# A nanobody on the surface of a YbgC/FadM thioesterase

The surface our binder covered was built mostly from helices and a neighboring loop, with charged and hydrophobic side chains side by side. It belonged to a YbgC/FadM family acyl-CoA thioesterase from Pseudomonadota.

Here is the target: MANVLKKFTYQTKIYYEDTDAGGIVYYANYLKYFERARTELIYSFGYNHKELNDKFDIKIVVHKFSITYKKPIFFEDKIIVESFVRDVSNLRIEMAQNVLRDKEVLAEAMVELVTIDNMGKPKIIPEDLKVKLSSCIQLKT

And here is the starting nanobody: QVQLQESGGGLVQAGGSLRLSCAASGSIAGARFLTWYRQAPGKQREWVATMLSDGSTVYASSVEGRFTLSRDNAKNTVYLQMNSLKPEDTAVYYCNLVLDNKAYWGQGTQVTVSS

Numbering runs sequentially along each chain, with no antibody scheme. Nothing was measured: every structure was predicted, and the effect of each mutation was inferred from those predictions. Each variant was built on the best design so far and compared with it.

## CDR1 and CDR3

We began with F to I at position 33, in CDR1, where the phenylalanine lay against the target's F45 and K132. The resulting binder was predicted to be far looser than the starting design. No reliable pose emerged, so perhaps branched isoleucine was a poor fit where a flat ring had been.

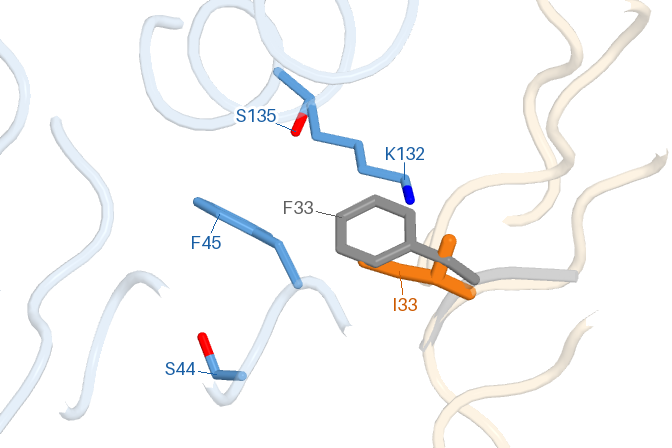
F to I at position 33 near the target's F45 and K132, with old side chains gray, new ones orange and target residues blue in all close-ups. The close-ups each come from a single predicted structure, whose polar contacts are dashed; the text counts only contacts that most of the models share.

Next came R to M at position 32, F to D at position 33 and V to T at position 58. The arginine had touched the target's F8 and S44, the phenylalanine F45 and K132, and the valine V131. Following these mutations, predicted binding was greatly reduced, and the pose was uncertain. Making hydrophobic contacts polar may have hurt, but we could not single out one mutation.

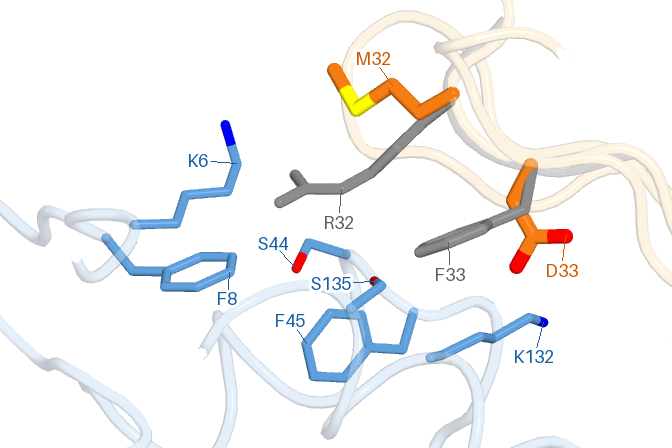
R to M at position 32 and F to D at position 33, laid onto the earlier pose near the target's K6, F8, S44 and F45.

Another variant combined R to N at position 32 with two CDR3 mutations, N to Q at position 96 and K to T at position 102. The arginine sat near the target's like-charged K6, the asparagine grazed K132, and the lysine had no lasting contact. Its modelled affinity was much higher, and we carried all three forward. The binder's N32 and Q96 now hydrogen-bonded to the target backbone at S44 and G46 respectively, while T102 stayed clear. The binder's V98 also reached the target's S44, and its N101 bonded to E40. Backbone bonds and less charge repulsion plausibly helped, though this variant could not separate them.

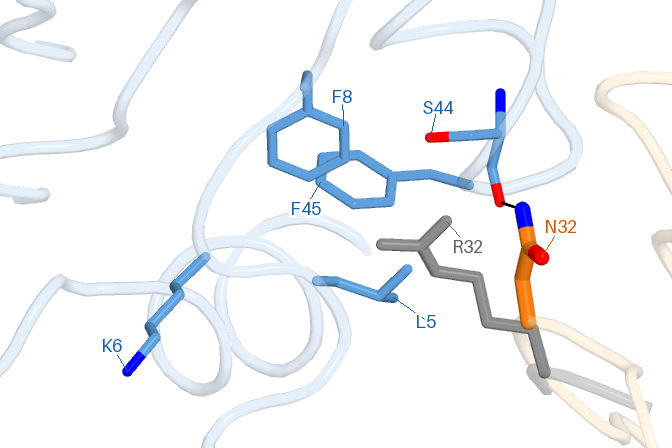
R to N at position 32, near the target's K6, F8 and S44.

Then we evaluated V to N at position 98, where CDR3 rested on the target's S44. The result was a looser predicted binder than the best design so far. The asparagine hydrogen-bonded to S44, but the binder's N32 and Q96 lost their backbone bonds. The new bonds apparently came at the expense of existing ones.

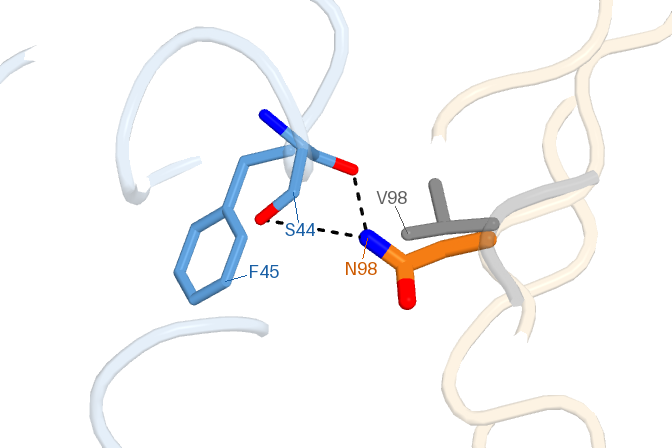
V to N at position 98, with the old binder laid onto the new pose beside the target's S44 and F45.

## CDR2 and its neighbors

In CDR2, L to E at position 52 replaced a leucine that leaned on the target's S135. Following this mutation, computed binding fell sharply. The nanobody could not be placed with confidence; a carboxylate may have been costly to bury against that helix.

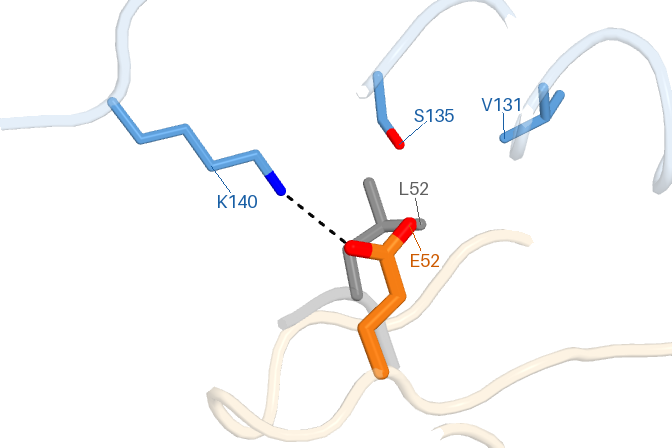
L to E at position 52, near the target's V131 and S135.

Nearby, D to Y at position 54 changed a residue with no regular target contact. The variant's affinity was predicted to be much lower. The tyrosine found no steady partner either, and the contacts did not explain the loss.

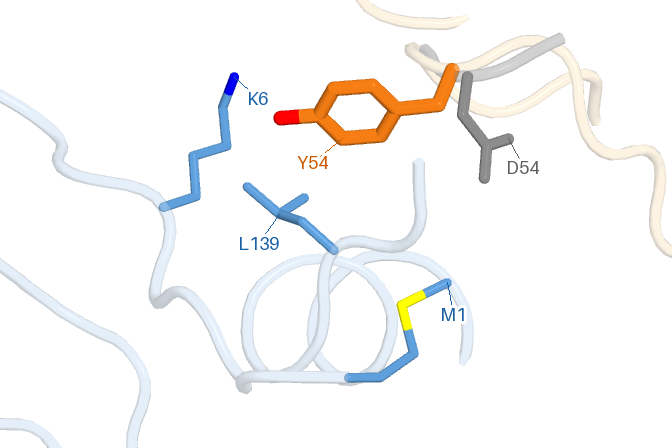
D to Y at position 54, with the target's M1, K6 and L139.

We then looked at F to L at position 33, S to R at position 53 and N to S at position 101. The phenylalanine had touched the target's S44, F45 and K132, the serine was free, and the asparagine bonded to E40. The resulting binder was modelled as far looser, with no dependable pose. Losing the ring or the E40 bonds could each have contributed.

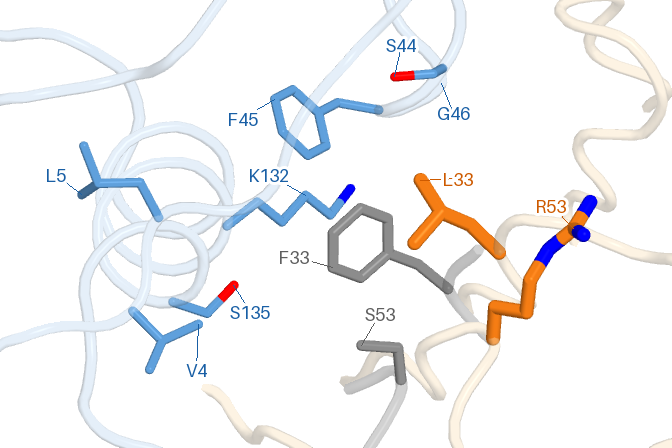
F to L at position 33 and S to R at position 53, near the target's V4, L5, F45 and K132.

Another combination was F to I at position 33, T to A at position 35 and S to E at position 53. Besides the ring and the free serine, this replaced a threonine that just brushed the target's K132. Predicted binding was strongly reduced. The glutamate formed a salt bridge with the target's K6, but the isoleucine kept only F45, and the binder's N32 and L52 lost their holds on S44 and S135. The salt bridge apparently could not cover those losses.

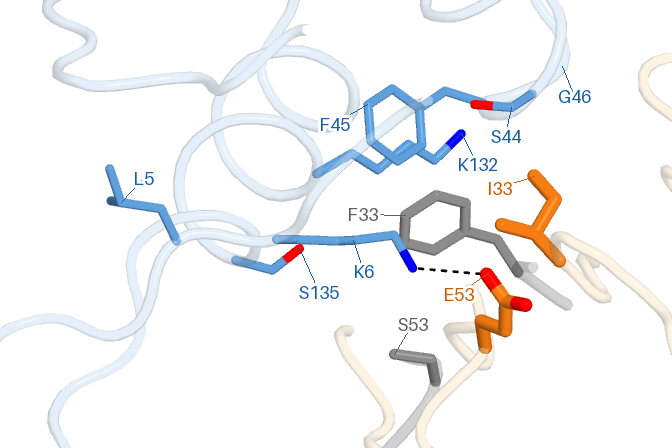
F to I at position 33 and S to E at position 53, near the target's K6, S44, F45 and K132.

S to M at position 53 changed that free serine alone. The variant's computed affinity was higher, and it became the best design so far. The methionine packed against the target's F8, suggesting that a long, flexible, nonpolar side chain could reach hydrophobic surface that serine could not.

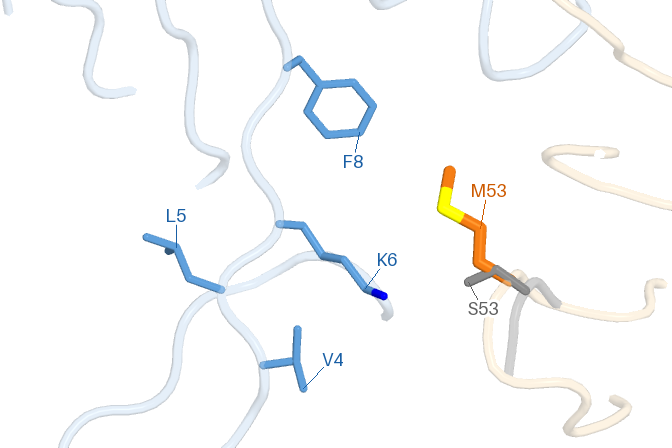
S to M at position 53, beside the target's V4, L5, K6 and F8.

## Around the target's E40 to G46 and K132

Next were F to T at position 33, T to R at position 35 and N to D at position 101. The first two residues had met the target's K132, the threonine only lightly, while the asparagine bonded to E40 and touched Y43 and S44. This binder was predicted to be far looser, and its pose was unresolved. Besides removing the ring, the mutations would have put like charges near both K132 and E40, a possible source of repulsion.

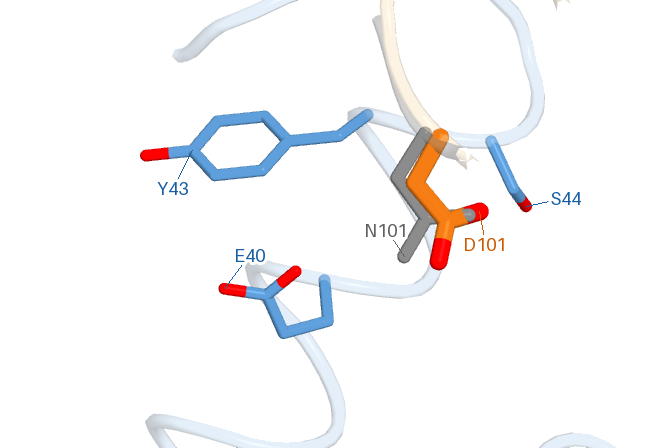
N to D at position 101, laid onto the earlier pose beside the target's E40, Y43 and S44.

With V to T at position 98, we returned to the valine resting on the target's S44. Predicted binding was essentially unaltered, so we kept valine. Threonine preserved the packing and added a bond to the S44 backbone. Unlike asparagine, it shared valine's branched shape, which probably mattered more than polarity.

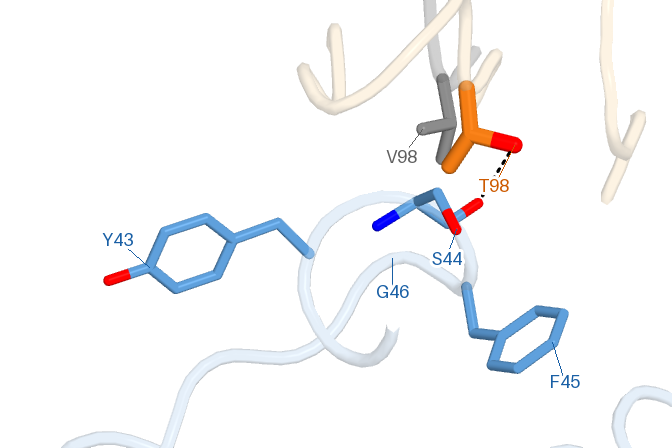
V to T at position 98, near the target's S44, F45 and G46.

Q to N at position 96 undid an earlier mutation, shortening the side chain that bonded to the backbone of the target's G46. The modelled affinity was lower. Asparagine made no stable contact, suggesting that glutamine's extra methylene was needed to bring the amide within reach.

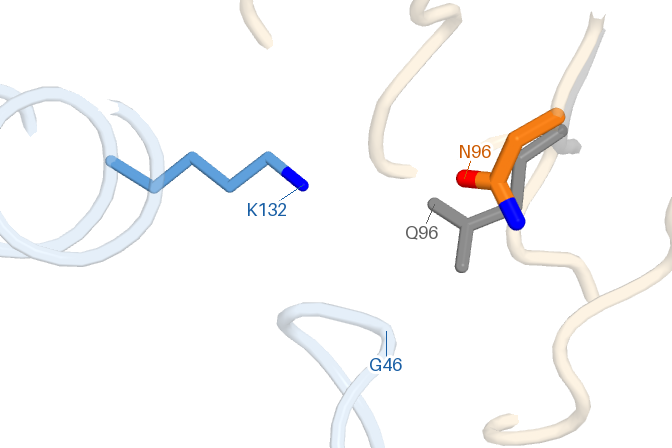
Q to N at position 96, with the target's G46 and K132.

We also evaluated L to F at position 52, where leucine touched the target's S135. The resulting binder was expected to be looser. The ring touched both S135 and K132, so lost contact was not the explanation; its shape may have fitted less well than leucine's.

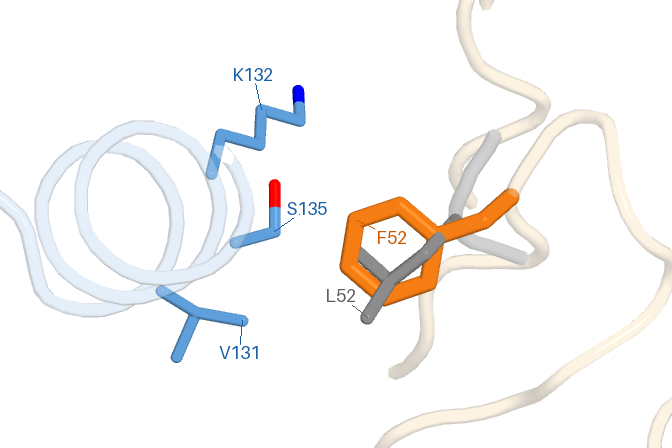
L to F at position 52, near the target's V131, K132 and S135.

Then came L to Q at position 52, Q to N at position 96 and N to G at position 101, whose old side chains engaged the target's S135, G46 and E40 respectively. Following these mutations, computed binding was greatly reduced, and no convincing pose remained. Several anchors were probably weakened at once.

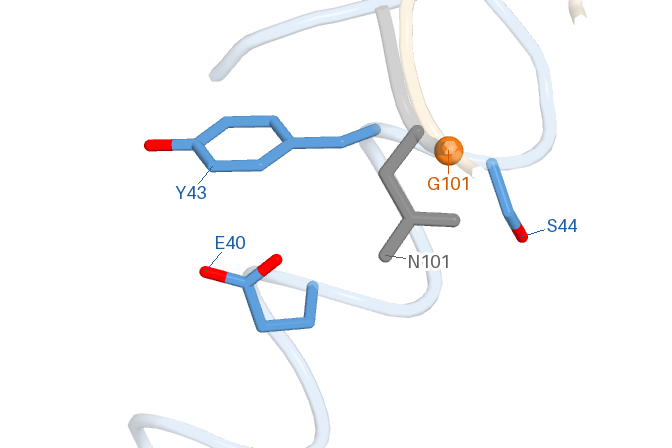
N to G at position 101, laid onto the earlier pose near the target's E40, Y43 and S44.

## The CDR1 ring and the CDR3 tip

F to W at position 33 enlarged the ring that sat on the target's S44, F45 and K132. The variant's predicted affinity was about the same, and phenylalanine stayed. Tryptophan kept F45 and K132, reached C136 and bonded to the S44 backbone. The site seemed to accept a larger aromatic without rewarding it.

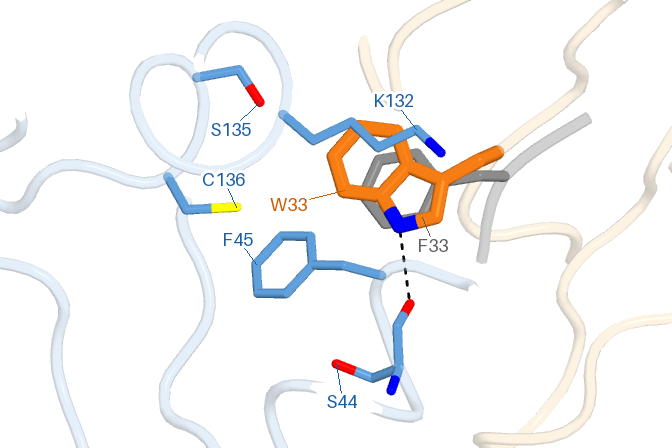
F to W at position 33, among the target's S44, F45, K132 and C136.

F to G at position 33 removed that same side chain altogether. The resulting binder was modelled as looser. Glycine held no target contact, although the binder's T35 gained a bond to the target's K132. The loss was smaller than isoleucine's in the starting design, hinting that an ill-fitting side chain could cost more than an empty space.

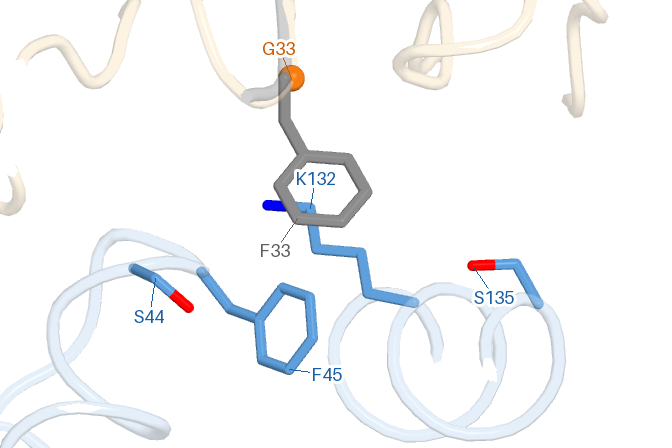
F to G at position 33, near the target's S44, F45 and K132.

We next took T to L at position 57, Q to N at position 96 and N to S at position 101. The threonine had no steady contact, while the amides bonded to the target's G46 and E40. Predicted binding was reduced. Leucine made no contact, the G46 bond vanished, and serine touched the target's Y43 and S44 without bonding to E40. Since the mutation at position 96 had hurt on its own, the other two could not be judged.

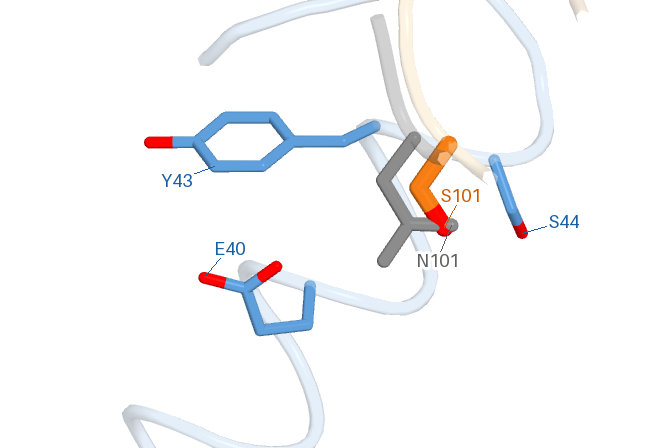
N to S at position 101, beside the target's E40, Y43 and S44.

N to R at position 101 replaced the asparagine that bonded to the target's E40 and touched Y43 and S44. The variant's computed affinity was higher, and we kept it. Arginine formed a salt bridge with E40 and reached the backbone of the target's T9, while the binder's T35 and Y37 gained bonds to K132. Its length and positive charge likely suited this acidic spot.

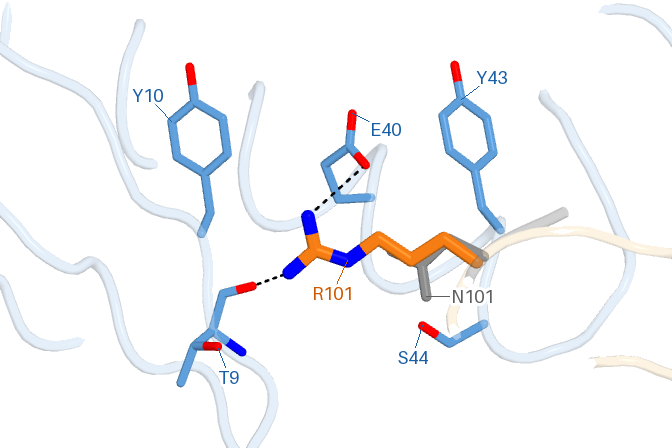
N to R at position 101, near the target's T9, Y10 and E40.

## The whole interface

That variant was the best overall, with a confidently modelled interface and far stronger predicted binding than the start. It carried N32, M53, Q96, R101 and T102.

Its sequence was: QVQLQESGGGLVQAGGSLRLSCAASGSIAGANFLTWYRQAPGKQREWVATMLMDGSTVYASSVEGRFTLSRDNAKNTVYLQMNSLKPEDTAVYYCQLVLDRTAYWGQGTQVTVSS

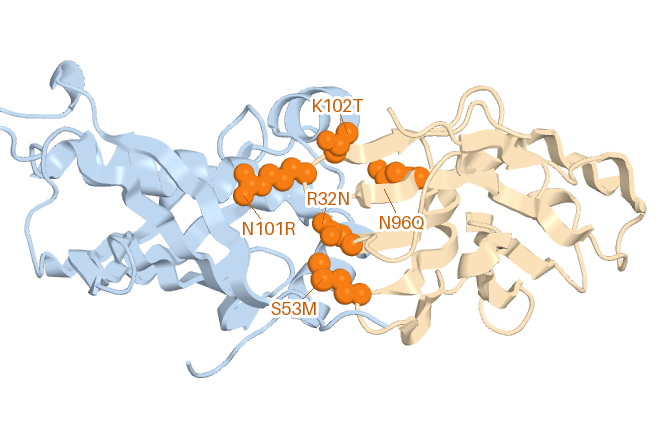
The final complex, with the target pale blue, the binder pale orange and side chains that differ from the start as orange spheres.

So what did this target want? The predictions favored an aromatic at binder position 33, against the target's F45 and K132, and a long cation at 101, facing E40. They favored glutamine at 96 to reach the G46 backbone, and valine or threonine at 98 over S44. Asparagine at 32 bonded to the S44 backbone, though it was never tested alone.

In CDR2, they favored leucine at 52, against the target's S135, and methionine at 53, which finally lay against V4 and C136. The binder's Y37, W47 and V58, along with T35 and T50, covered the target helix from E127 to K132.

The predictions argued against isoleucine or glycine at 33, glutamate or phenylalanine at 52, tyrosine at 54, and asparagine at 96 or 98. Extra contacts alone were not enough: the favored side chains added to the interface while leaving its main anchors in place.